The target is the ribonuclease P protein component from Bacteroidota.

Target sequence: MRMGFGKNERLKSQKVLQSVFDNGKALTSYPLKFIYLPLPACKDSQSQVAVMVGKKKFKHAVKRNQIKRKIREAYRLNKHLIFNNIEGNYAFLILYIGDDLPSYETIESSVVSLINKFITVEKNENADS

Starting minibinder: EFDFIWDADYDDEFDEIFMEALLVKEELKEQIKEQGPKKLSKELIAMYEKLEGMFDAAMKKLQ

The predicted pose of the binder on its target:
Amino acid sequence: MRMGFGKNERLKSQKVLQSVFDNGKALTSYPLKFIYLPLPACKDSQSQVAVMVGKKKFKHAVKRNQIKRKIREAYRLNKHLIFNNIEGNYAFLILYIGDDLPSYETIESSVVSLINKFITVEKNENADS
Amino acid sequence: EFDFIWDADYDDEFDEIFMEALLVKEELKEQIKEQGPKKLSKELIAMYEKLEGMFDAAMKKLQ
């Protein structure tokens, strides 16, 4: 059952999704693809995360939700790696691009790998400043 | 600290269309990198047009 969103929250999500689509950068660690975009600094901003699993390969919602839950848990347990190394707020999209139902271990390994790649890329870009 | 902000399942159709649009965009970026941005093949132009249509459809589902 879907809970309704407030109009203000929906408008924020749409603007963020537009910006990520237009300007987001991508990293891959199969079976995940990670798209990220820095968000403007302001006192009310915070980082945002979306997790997506395609219906084309996984026609049953129960299985898509199982994959989404594994990705969310792996991110929740490991997001401190980002927080401890990167300043500022980001929009993150985490896409499942695998063909099979994954183990949690596979998902967590890929999430950690993507976080480390993200940190390396963003620290190198900031160091050039 | 981070929290999930975008985790609503509006209906699976939005997630499906938006994700497909993102995947088409990544494919387009790879082909442009290979061929260069100055000369676009008919295939790349068609892929770009497909991408814009899929993205527009996905964004309409948010409304």

All structures and binding effects described here are inferred by computation, not observed in experiments.

D15->A with M59->D is predicted to be unfavorable for binding. In the starting design, D15 forms a salt bridge with target K68, and M59, in the second helix, rests against target Q14. Alanine cannot pair with lysine, and aspartate puts a charge where a greasy side chain was. Either could matter, but this candidate cannot be placed reliably on the target.

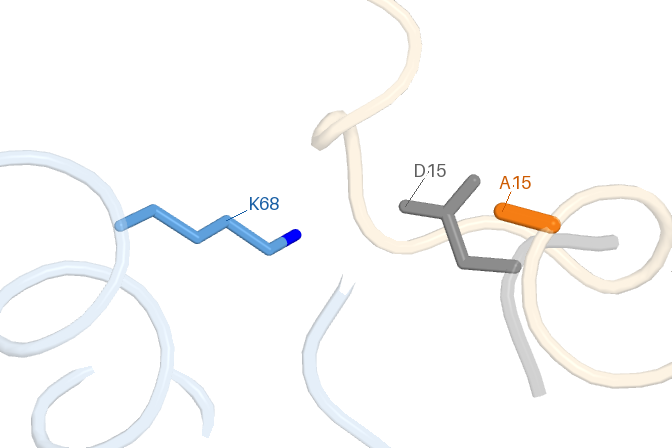
D15->A near target K68, with the old side chain in gray, the new one in orange and target residues in blue. These views use one predicted model apiece and draw its polar contacts as dashes; the discussion ignores those that don't recur across predictions.

Carrying L22->F and K38->E, the binder forms a predicted interaction stronger than that of the starting design. In the first helix, L22 touches target F21, I35 and L95. Phenylalanine keeps F21 and I35 and trades L95 for A26, and its broad ring plausibly suits this hydrophobic patch. Loop position 38 makes no lasting contact either way, though a charge effect cannot be excluded. This candidate becomes the working design.

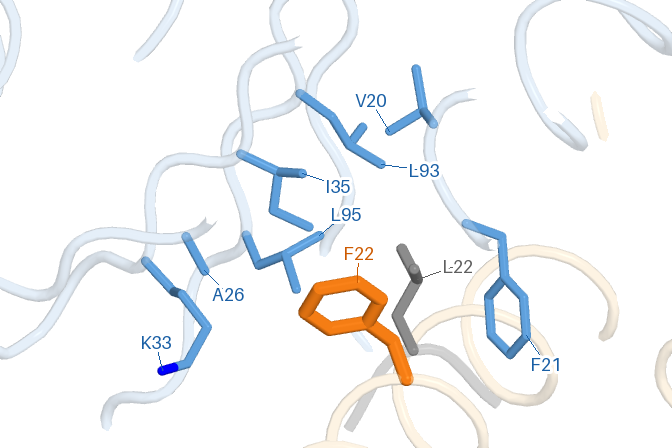
L22->F among target F21, A26, I35 and L95.

With I5->G and M59->I, the binder is expected to attach about as firmly as the working design. Isoleucine keeps methionine's contacts with target Q14, L17 and Q18, and its backbone hydrogen-bonds to Q14. In the N-terminal loop, G5 exchanges a contact with target Q48 for a backbone hydrogen bond to target R10. The binder repositions, and its D3 loses a salt bridge to target K79. Gains and losses may cancel, and neither substitution is kept.

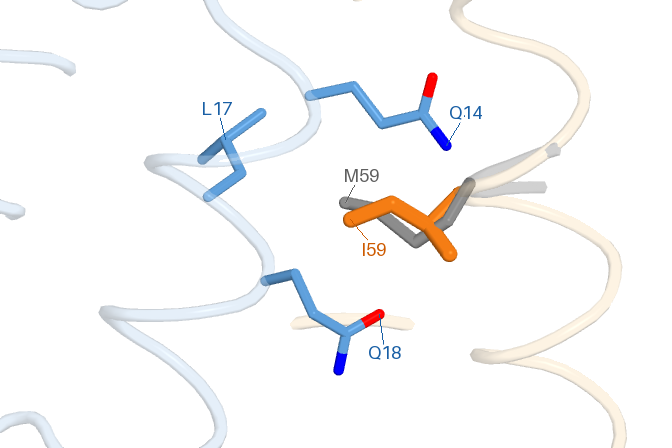
M59->I beside target Q14, L17 and Q18.

For binding, M19->V with E26->L is computed to be harmful. The long M19 side chain lies across target M52, V53, G54 and L95, whereas the short, branched valine reaches only M52. L26 gains contact with target A26 and K33, and the binder moves. The lost reach at position 19 is a likely cost that the new leucine does not repay.

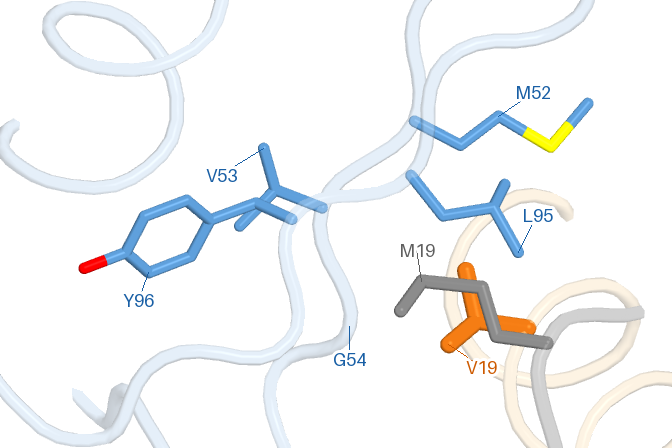
M19->V with target M52, V53, G54 and L95.

The modeled complex suggests that Y10->F, E16->W and F18->L together loosen binding greatly. F18 sits in a hydrophobic cluster of target L17, F21, M52 and L93, and leucine retains only L17 and M52. Tryptophan gives up E16's hydrogen bonds to the backbone of target K55 and K56, while F10 loses tyrosine's contact with target L17. With packing and polar contacts lost together, no single substitution can be blamed.

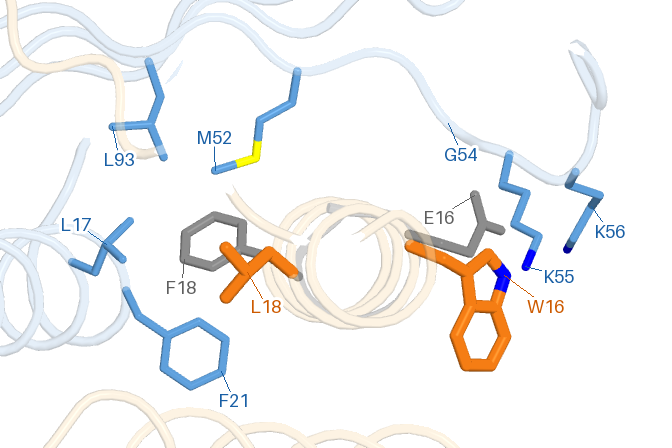
F18->L and E16->W with target L17, F21, M52, K55, K56 and L93.

The combination of E1->A, F14->G and F55->E is predicted to be highly unfavorable, and it yields no dependable binding arrangement. In the working design, F14 covers target L17 and F55 meets target F21, while E1 only grazes the surface. Glycine removes a ring and tends to destabilize helices, and glutamate brings a charge to an aromatic contact, so those two are the likelier causes.

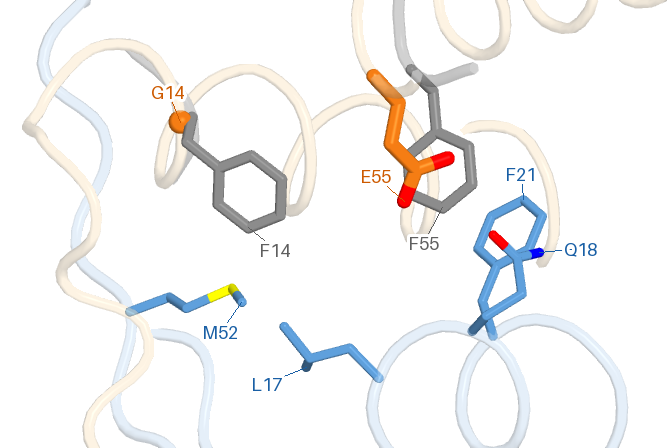
F55->E and F14->G near target L17, Q18, F21 and M52.

Carrying I5->N, M19->H and Q63->N, the binder forms a weaker modeled interaction than the working design does. Histidine preserves methionine's contacts and adds a hydrogen bond to the backbone of target Y96. However, N5 loses target Q48, the shorter N63 only brushes target Q14, and the binder settles differently. Burying a polar ring may cost more than its hydrogen bond returns, though the other substitutions could equally be responsible.

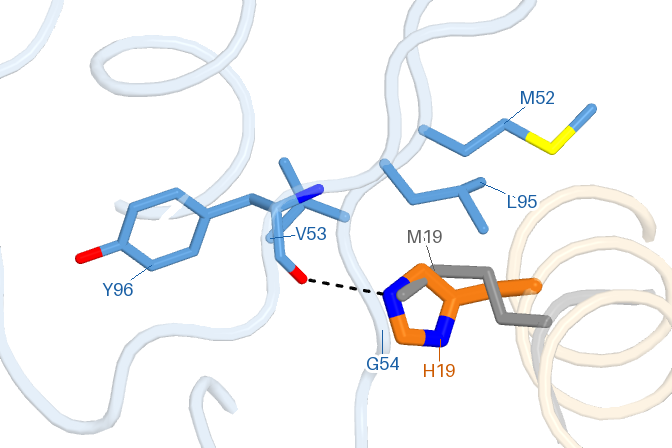
M19->H among target M52, V53, G54, L95 and Y96.

With F2->Y and D7->E, the binder should attach with about equal firmness, according to the prediction. Both are conservative changes in the N-terminal loop. The ring at position 2 goes from skimming target K79 to skimming target Q46, and neither acid at position 7 holds a lasting contact. Little seems to be at stake here, and the working design stays.

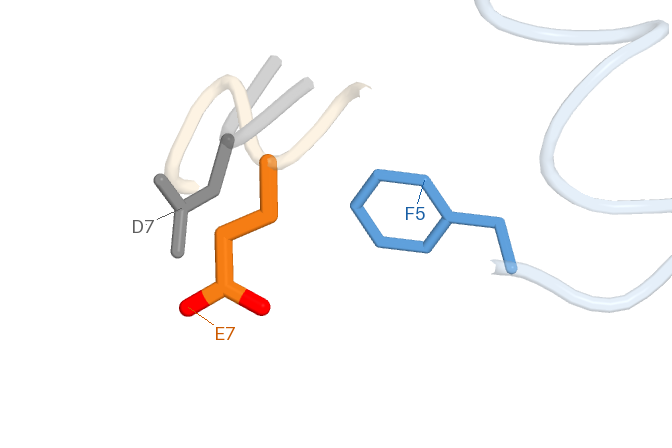
D7->E, shown with target F5.

E1->N together with F14->Y is expected to harm binding. N1 picks up target F83, but tyrosine loses the contact F14 makes with target L17. The binder's F18 also slips away from target F21 and L93. The added hydroxyl may fit poorly in this nonpolar region and disturb the neighboring ring.

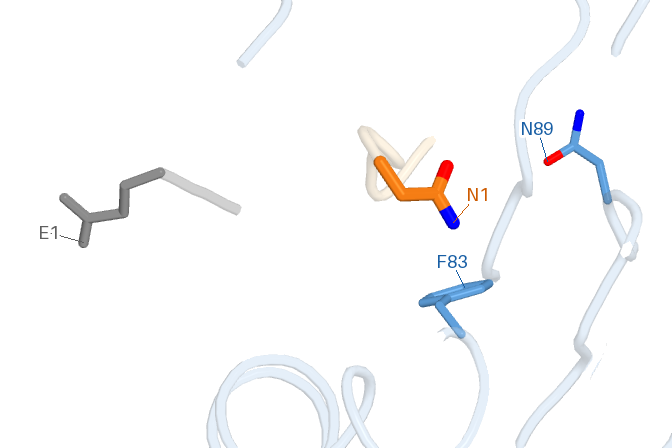
E1->N near target F83 and N89, with the old binder superimposed on the new pose.

Modeling suggests that E13->D with E52->K tightens binding. In the first helix, E13 hardly reaches target K55, whereas the shorter aspartate forms a salt bridge with it, presumably because its carboxylate is better placed. In the second helix, position 52 goes from no stable contact to lying against target F21, a ring that lysine's long hydrocarbon stem can cover. Either may contribute, and both enter the working design.

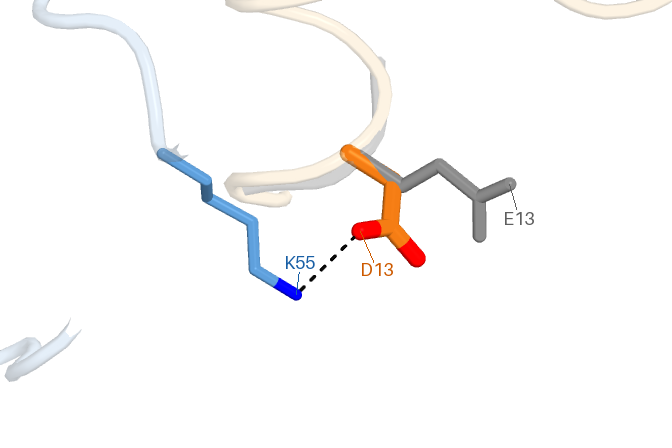
E13->D beside target K55.

F55->L with M59->I is predicted to be roughly neutral for binding. Leucine still meets target F21 but lets go of target Q18. Isoleucine keeps target Q14 and Q18, loses target L17 and again makes a backbone hydrogen bond to Q14. This face of the second helix appears to tolerate other hydrophobic side chains, but the pair is not adopted.

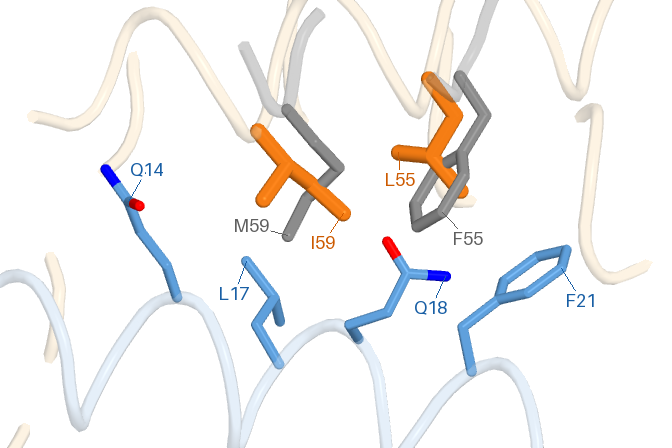
M59->I and F55->L with target Q14, L17, Q18 and F21.

Carrying D15->E, F18->I and F22->D, the binder has a far weaker predicted interaction than the working design, and no trustworthy placement emerges. Glutamate preserves the charge that pairs with target K68. The other substitutions remove the rings that cover target L17, F21, A26, I35, M52 and L93, and one puts an acid in that hydrophobic patch. They are the more plausible culprits.

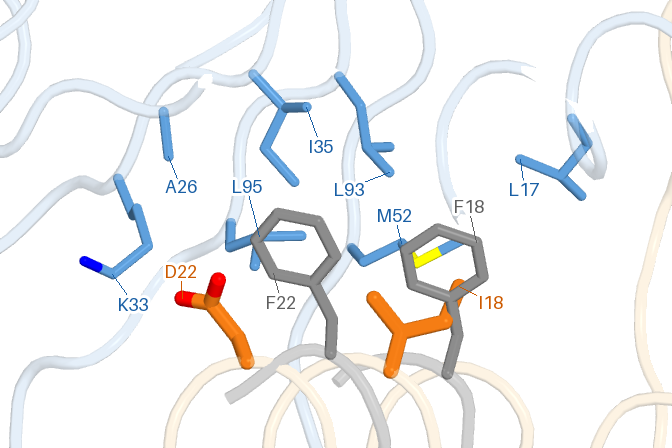
F18->I and F22->D near target L17, A26, I35, M52 and L93, with the variant superimposed on the earlier design's pose.

With W6->M and A21->Y, the binder is expected to attach less firmly. W6 leans from the loop onto target V49 and A50, and methionine holds neither. Tyrosine touches target F21, as alanine already does, while the binder's K52 loses that same residue. The missing indole or crowding around target F21 could explain the decline.

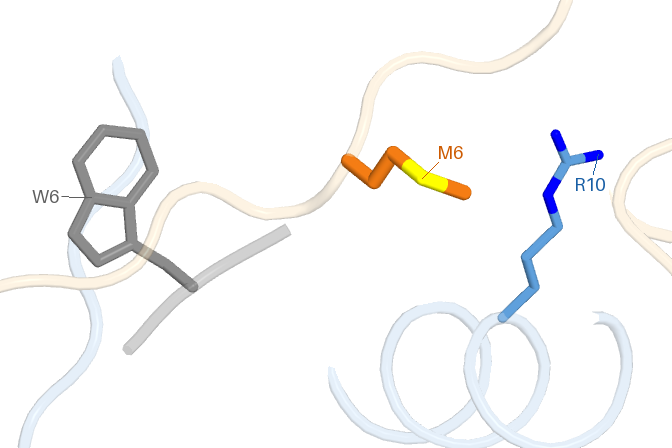
W6->M near target R10, with the old binder superimposed on the new pose.

For binding, the set F4->Y, D12->M and D15->L is computed to be very harmful. Y4 gains a hydrogen bond to target E9 and backbone pairing with target S47 and V49, and M12 and L15 both find surfaces to lie against. But the salt bridges from D12 to target R64 and from D15 to target K68 disappear, as does the one from D13 to target K55. Extra packing and hydrogen bonds apparently cannot replace charge pairing on this basic surface.

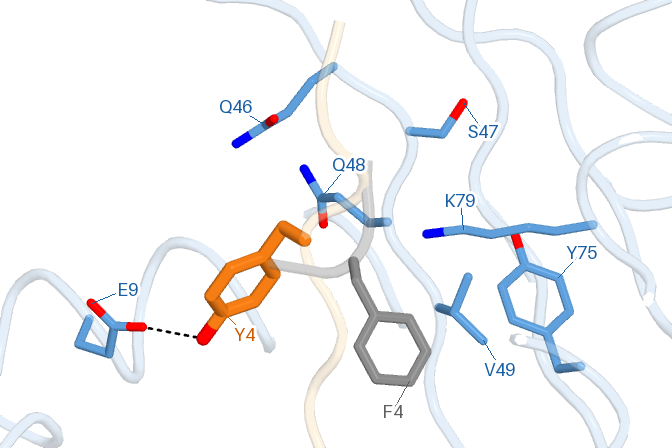
F4->Y with target E9, Q46, S47, Q48 and V49.

The model suggests that F4->M with F18->I loosens binding sharply. F4 has only glancing contacts with target S47 and V49, and methionine has no persistent ones. Isoleucine keeps just target M52 from the cluster that F18 fills, and the binder changes position. Since position 4 has so little to lose, the missing ring at 18 is the likelier cause.

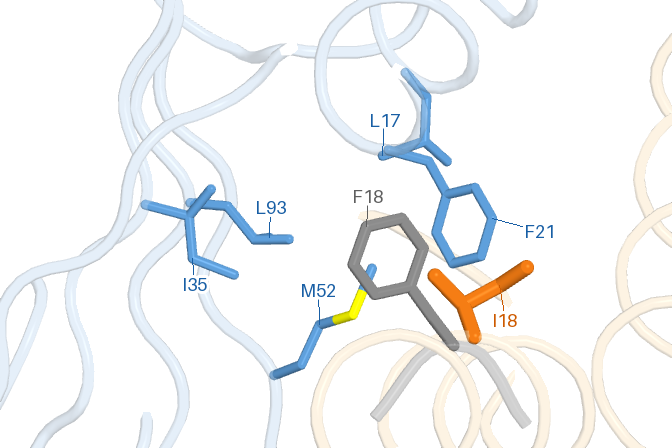
F18->I among target L17, F21, M52 and L93.

Y10->T with F18->M is predicted to be strongly unfavorable. Threonine loses tyrosine's contact with target L17. Methionine reaches target L17 and M52 but, like leucine, misses F21 and L93. No candidate changes position 18 alone, yet leucine, isoleucine and methionine all accompany large predicted losses, which suggests that the site needs phenylalanine's size and flat shape.

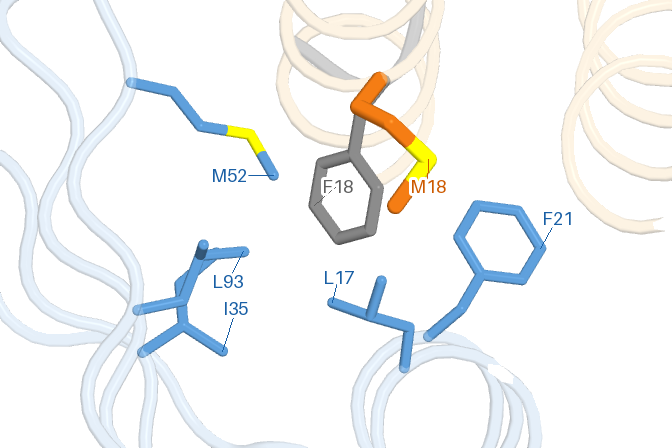
F18->M among target L17, F21, M52 and L93.

Carrying D11->R, D15->E and E16->Q, the binder forms a stronger predicted interaction than the working design. E15 keeps the salt bridge to target K68 and the contact with target M52. Q16 retains the hydrogen bonds to the backbone of target K55 and K56 and now also nestles against G54 and K56, which may reflect how well an amide, both donor and acceptor, suits exposed backbone. Position 11 makes no lasting contact before or after. The binder also shifts, bringing its F2 onto target Q48 and A50 and its F4 onto target S13, so the credit cannot be divided. All three substitutions join the working design.

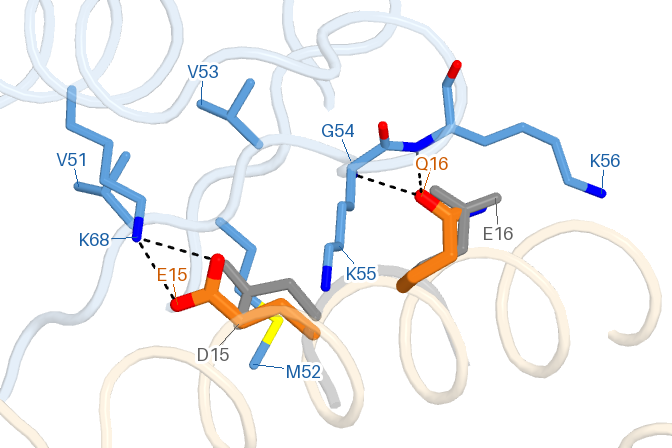
E16->Q and D15->E with target M52, G54, K55, K56 and K68.

With E1->Q, D3->K and E20->M, the binder is predicted to attach less firmly. Methionine cannot keep E20's salt bridge to target K56, K3 loses D3's contact with target F5, and position 1 remains marginal. The binder moves, and its F2 and F4 lose their recently gained contacts. Removing three acids and adding a lysine probably suits this positively charged target poorly, and none of the substitutions is kept.

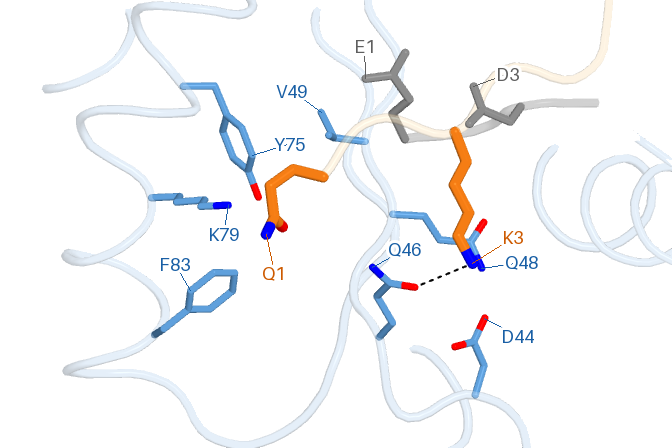
D3->K and E1->Q near target Q46, Q48, V49 and F83, with the old binder superimposed on the new pose.

The best design overall carries D11->R, E13->D, D15->E, E16->Q, L22->F, K38->E and E52->K. It is predicted to bind far better than the starting design, and its modeled interface is confident.

Final sequence: EFDFIWDADYRDDFEQIFMEAFLVKEELKEQIKEQGPEKLSKELIAMYEKLKGMFDAAMKKLQ

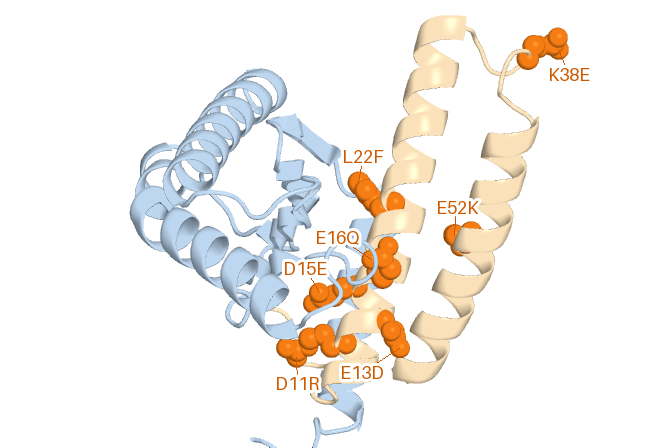
The whole final complex, with the target in pale blue, the binder in pale orange and the side chains that differ from the start as orange spheres.

The predictions favor a first helix that lays large hydrophobic side chains over target L17, F21, I35, M52, L93 and L95. The best-supported choice is phenylalanine at binder position 18, flanked by phenylalanines at 14 and 22 and a long methionine at 19. The second helix covers target Q14, Q18 and F21, where positions 55 and 59 accept leucine and isoleucine, and a lysine at 52 can rest on the target's ring.

Beside that core, the predictions favor acids facing the target's basic residues: binder D12 with R64, D13 with K55, aspartate or glutamate at 15 with K68, and E20 with K56. Position 16 appears to suit a side chain such as glutamine that can hydrogen-bond to the backbone of target K55 and K56. The N-terminal loop changes its contacts readily, so new ones there are a poor guide to improvement.

The changes to avoid, judging from these mostly combined substitutions, are shrinking the core side chains, putting acids or other polar groups into the hydrophobic patch, and trading salt bridges for nonpolar contacts.